The starting design was a 74-residue minibinder modelled against an Asp23/Gls24 family envelope stress response protein from Fervidobacterium. All structures and outcomes described here came from computation rather than measurement.

Target sequence: MKFQGTCGEIEVTEKALKKIVYYALTELSDRLNVAAKNWLQKVLNVFSSEESNVVINEDEASITVDLYVAIGYGINIPETFAMLKEKIIESFKKHLALENVEVNMHVTEVK

Starting binder: GELFRLKVYKEGDRTVIEVFPLELGDDASIRFRFPLPNYSKRELRRLVRLVRRAARRALRKRGLNFQKAFSKIQ

The binder's third strand paired with a target strand, with binder Arg31 and Arg33 forming salt bridges to target Glu9 and Glu11. The preceding loop lay against the target helix bearing Lys15, Ala16, Lys19 and Tyr23. Another binder loop reached target His95, and the second helix rested on target Phe3 and Cys7. Each mutant was compared with the parent, the best design up to that point.

The first mutant changed Glu18 to Tyr and Gln67 to Trp, and came out far behind in the prediction. Glu18 had only grazed the target, while Gln67 had packed on target Phe3 and hydrogen-bonded to the Gln4 backbone. No reliable pose emerged, perhaps because a rigid indole fitted poorly there.

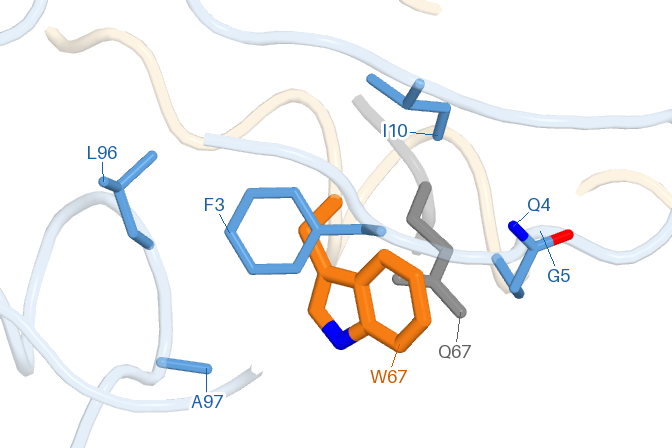
Gln67 to Trp near target Phe3 and Gln4, with the old side chain gray, the new one orange and target residues blue. The close-ups each come from a single predicted structure, whose polar contacts are dashed; the text follows the consensus of the predictions, so the two can differ.

Leu24 to Phe with Phe70 to Trp came out ahead in the prediction. Phe24 kept the leucine's packing on target Lys19 and Tyr23, and Trp70 reached target Ile10 as well as Cys7. The larger aromatic surfaces probably covered more nonpolar area, and this mutant became the parent.

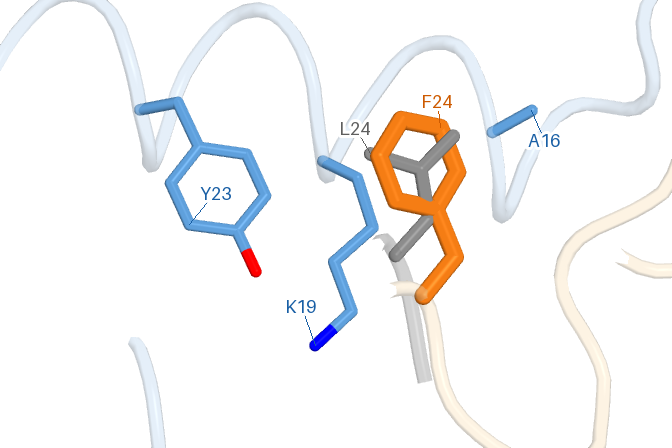
Leu24 to Phe beside target Ala16, Lys19 and Tyr23.

Combining Phe24 to Tyr, Ala28 to Arg and Arg33 to Asn put the design far behind, with no dependable pose. Ala28 had nestled against target Lys15 and Ala16, where arginine would add bulk and like charge. Asparagine could not replace the salt bridges from Arg33 to target Glu9 and Glu11.

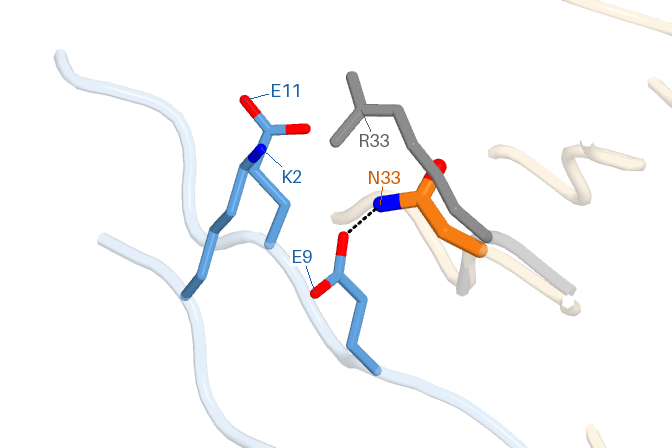
Arg33 to Asn near target Lys2, Glu9 and Glu11.

Arg62 to Pro and Leu64 to Gly left the next mutant behind the parent. The backbone hydrogen bond to target His95 shifted from position 62 to Gly64, and Trp70 gained contact with target Gly5. However, the leucine's packing on target Ile20 disappeared, as did the backbone bond from Asn65 to target His95, and these losses may have outweighed the gains.

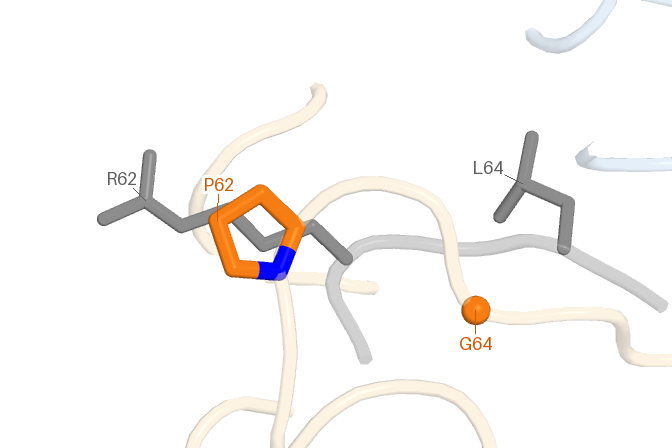
Leu64 to Gly and Arg62 to Pro, with the old binder laid onto the new pose.

With Arg31 to Gly, Asn65 to Glu and Trp70 to Leu, the prediction fell far behind. No convincing pose remained. Glycine removed the salt bridge to target Glu11 and tends to weaken strands, while leucine offered target Cys7 and Ile10 less surface. The effect of Glu65, beside target His95, could not be separated from these.

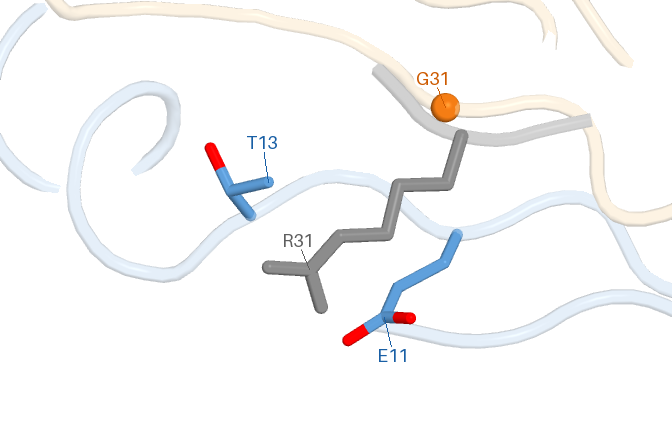
Arg31 to Gly beside target Glu11 and Thr13.

Ala28 to Phe, Arg62 to Leu and Leu64 to Lys also finished far behind. The binder could not be placed with confidence. A phenyl ring may have crowded target Lys15 and Ala16, and lysine put a charge where leucine had met the nonpolar target Ile20.

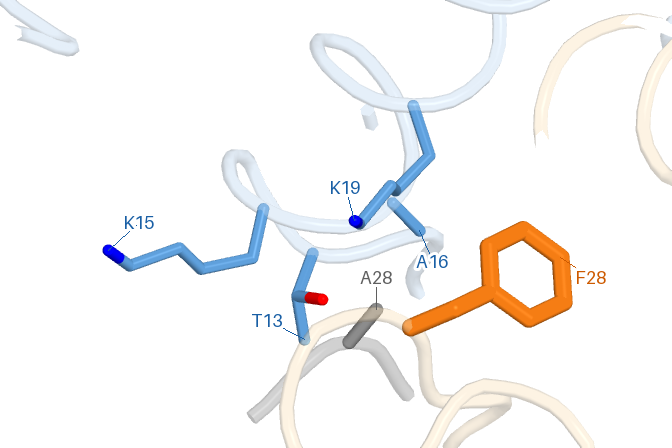
Ala28 to Phe near target Lys15 and Ala16, with the mutant laid onto the earlier pose.

A mutant carrying Arg62 to Pro, Phe66 to Trp and Gln67 to Arg moved ahead in the prediction. Whereas Phe66 had only brushed target Ile10, Trp66 packed on target Leu96 and made a backbone bond to His95. Arg67 kept the contact with target Phe3, added Leu96, and hydrogen-bonded to the backbone of Leu96 and Ala97, as suits a long donor at a helix end. These gains apparently offset the lost contacts of binder Phe34, Arg62, Leu64 and Asn65. All three substitutions were carried forward.

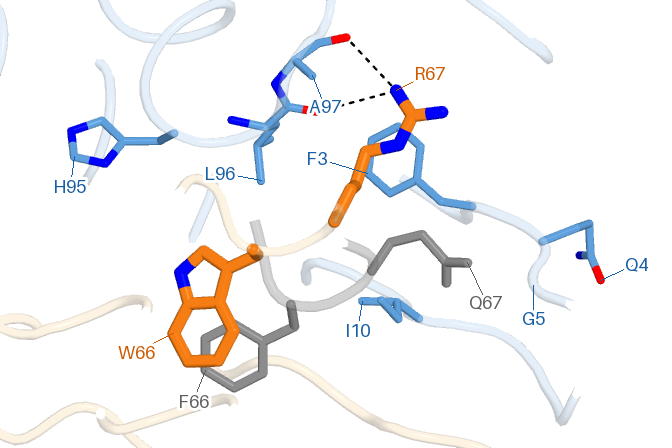
Gln67 to Arg and Phe66 to Trp near target Phe3, His95, Leu96 and Ala97.

Pairing Ala28 to Phe with Ile30 to His came out far behind, without a trustworthy pose. Bulk was again introduced against target Lys15 and Ala16. Ile30 had lightly touched target Ile10, Glu11 and Val12, a partly nonpolar stretch that may suit histidine less well.

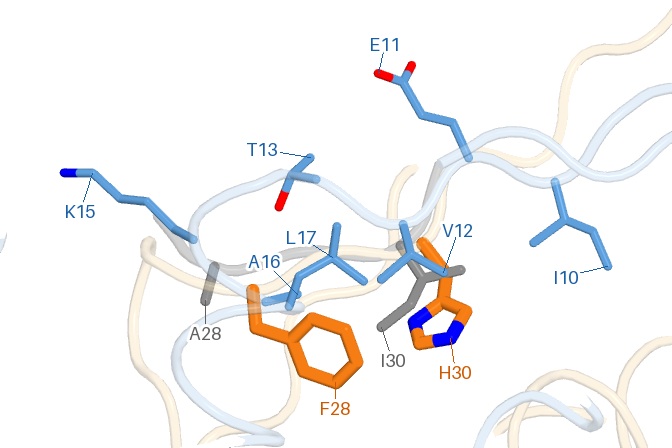
Ala28 to Phe and Ile30 to His near target Ile10, Val12, Lys15 and Ala16, with the mutant laid onto the earlier pose.

Lys10 to Arg, Phe32 to Tyr and Lys41 to Arg together landed far behind the parent. Binder positions 10 and 41 had no lasting target contact before or after, and Tyr32 packed on target Ile10 as phenylalanine had. The contacts did not explain the drop.

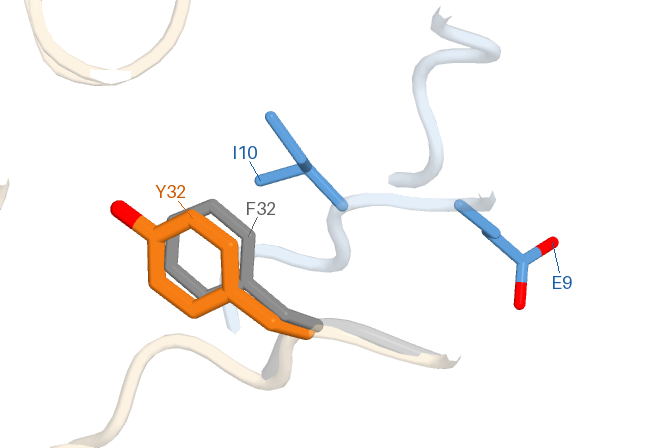
Phe32 to Tyr beside target Glu9 and Ile10.

When Phe32 to Tyr was combined with Lys68 to Thr, the mutant came out behind. Position 68 stayed off the target, and Tyr32 again met target Ile10. Burying a hydroxyl in a nonpolar site could account for both tyrosine results, although the substitution was never tested alone.

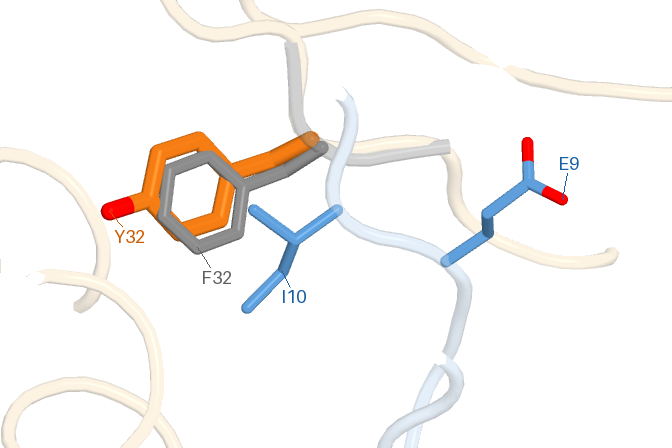
Phe32 to Tyr with target Glu9 and Ile10.

Ser29 to Ile plus Arg33 to Tyr trailed far behind in the prediction. Ile29 retained the backbone bonds to target Thr13 and added packing. Tyr33 preserved the strand pairing and hydrogen-bonded to target Glu11, but the salt bridges from this position were gone. A new one between binder Arg14 and target Glu9 seemed insufficient, and Ala28 and Trp66 also lost packing.

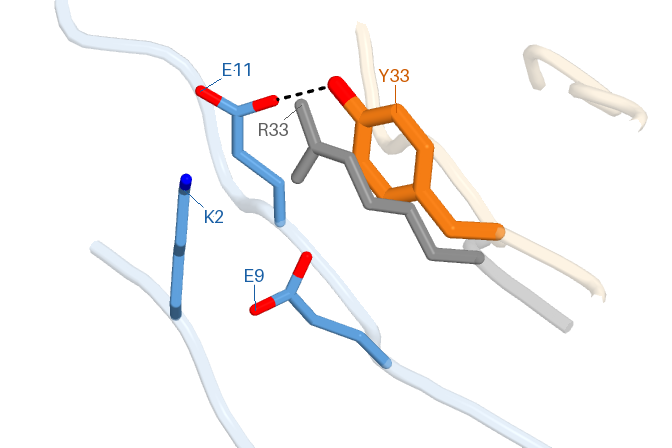
Arg33 to Tyr near target Lys2, Glu9 and Glu11.

Changing Ala28 to Leu and Arg33 to Leu set the design far behind. No credible pose was found. One leucine enlarged the residue against target Lys15 and Ala16, and the other offered no charge to target Glu9 and Glu11, so either could have been responsible.

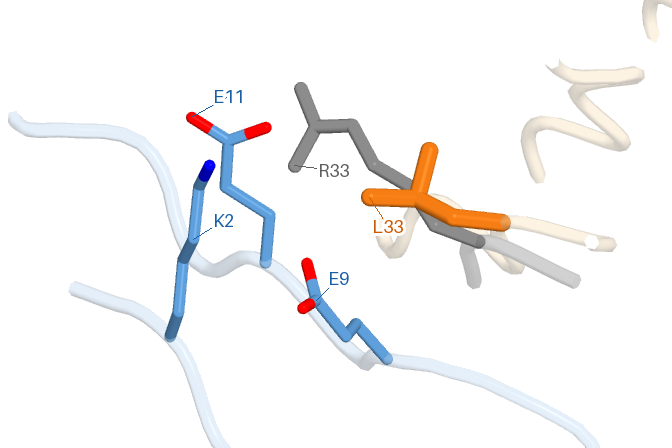
Arg33 to Leu near target Lys2, Glu9 and Glu11.

Arg57 to Met with Leu64 to Gly came out ahead and became the parent. Position 57 lay off the interface throughout. Gly64 made a backbone bond to target His95, and Asn65 traded packing on target Leu96 for a bond to the Lys94 backbone. Trp70 gained target Glu9, and Gln74 reached target Gly5. Unlike in the earlier Gly64 mutant, the leucine had no steady contact left to lose, which may explain why a flexible glycine now fitted.

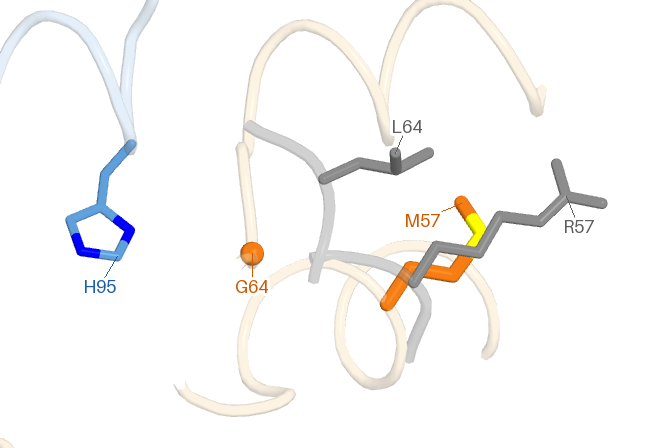
Leu64 to Gly and Arg57 to Met, with target His95.

The mutant with Phe24 to Leu, Trp66 to Phe and Trp70 to Phe dropped far behind. These reversions cost position 24 its contact with target Ala16, position 66 its packing on target Ile10 and Leu96, and position 70 its reach to target Gly8 and Glu9. Collectively, the larger rings appeared to matter.

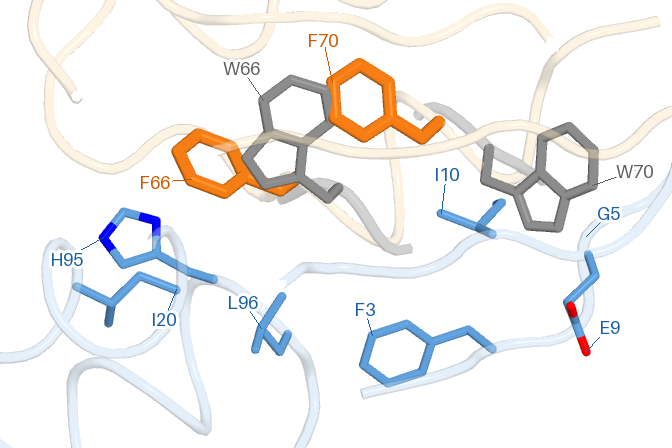
Trp70 to Phe and Trp66 to Phe near target Glu9, Ile10, His95 and Leu96.

Phe24 to Tyr, Pro62 to Asp and Trp70 to His came out about level with the parent, which was retained. Tyr24 kept the same packing, suggesting that it had not caused the earlier loss of pose. His70 still covered target Glu9 and Ile10, though not Gly8. The backbone bond from Pro62 to target Lys94 and the contacts of Gln74 vanished at little apparent cost.

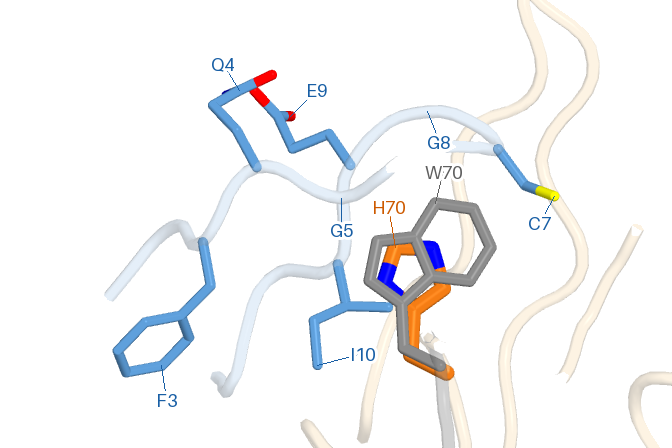
Trp70 to His near target Gly8, Glu9 and Ile10.

For Arg33 to Tyr with Arg67 to Glu, the prediction was far behind. Tyr33 again gave up the salt bridges. Glu67, unable to donate side-chain hydrogen bonds to the backbone of target Leu96 and Ala97, held no stable contact, and both neighboring tryptophans lost some packing.

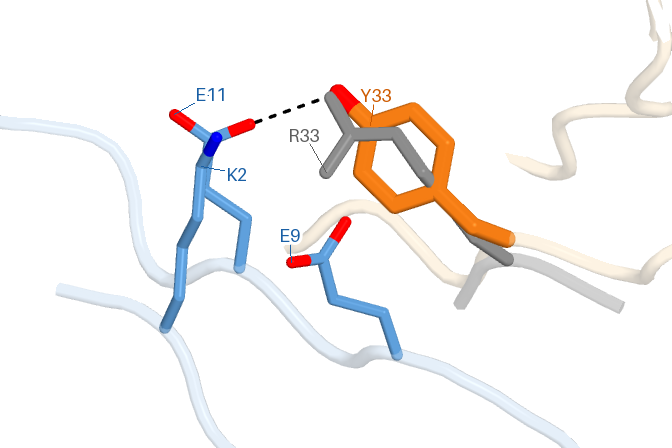
Arg33 to Tyr with target Lys2, Glu9 and Glu11.

Ser29 to Gln, Arg33 to Lys and Gly64 to Phe ended up far behind. Gln29 kept its backbone bonds to target Thr13, and Lys33 kept the salt bridges to target Glu9 and Glu11. The clearer damage lay at Phe64, which lost the bond to target His95 while Asn65 lost its bond to target Lys94. The loop may have needed a backbone shape that favors glycine.

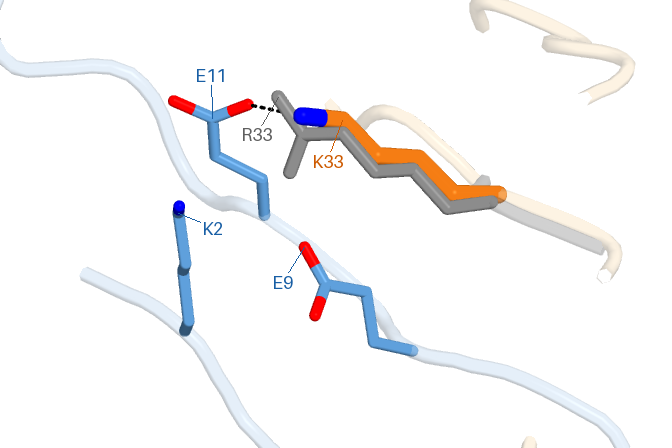
Arg33 to Lys near target Lys2, Glu9 and Glu11.

Arg31 to His with Gly64 to Thr came out far behind in the prediction. His31 maintained the strand pairing but lost the salt bridge to target Glu11. With Thr64, the same loop bonds to target His95 and Lys94 disappeared, and Trp70 slipped off target Gly8 and Glu9.

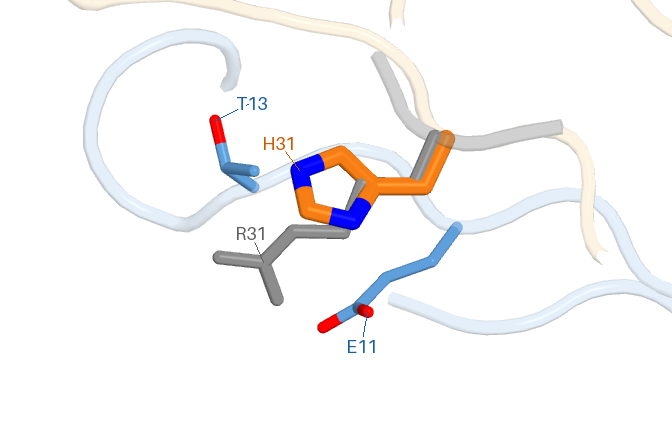
Arg31 to His beside target Glu11 and Thr13.

The best design carried Leu24 to Phe, Arg57 to Met, Arg62 to Pro, Leu64 to Gly, Phe66 to Trp, Gln67 to Arg and Phe70 to Trp. It came out far ahead of the start, with a confidently predicted interface.

Final binder: GELFRLKVYKEGDRTVIEVFPLEFGDDASIRFRFPLPNYSKRELRRLVRLVRRAARMALRKPGGNWRKAWSKIQ

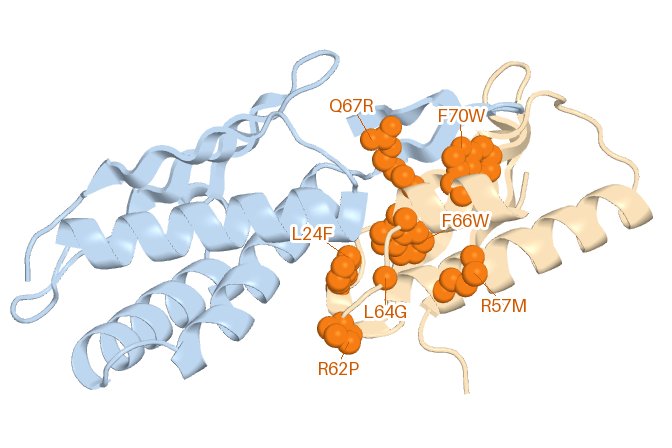
The final complex, with the target pale blue, the binder pale orange and side chains that differ from the start as orange spheres.

The predictions favored a binder strand paired along target Glu9 to Thr13, with arginines at binder positions 31 and 33 facing the glutamates and Phe32 on target Ile10. On one side, they favored an aromatic ring at 24 against target Lys19 and Tyr23, and a small alanine at 28. On the other, they favored Trp66 over target Ile10 and Leu96, Arg67 bonding to the target backbone, and tryptophan or possibly histidine at 70. Glycine suited 64 once Trp66 and Arg67 were present. Bulk at 28, loss of charge at 31 or 33, tyrosine at 32, an acid at 67 and replacement of Gly64 all accompanied poorer predictions, though each was tested only alongside other substitutions.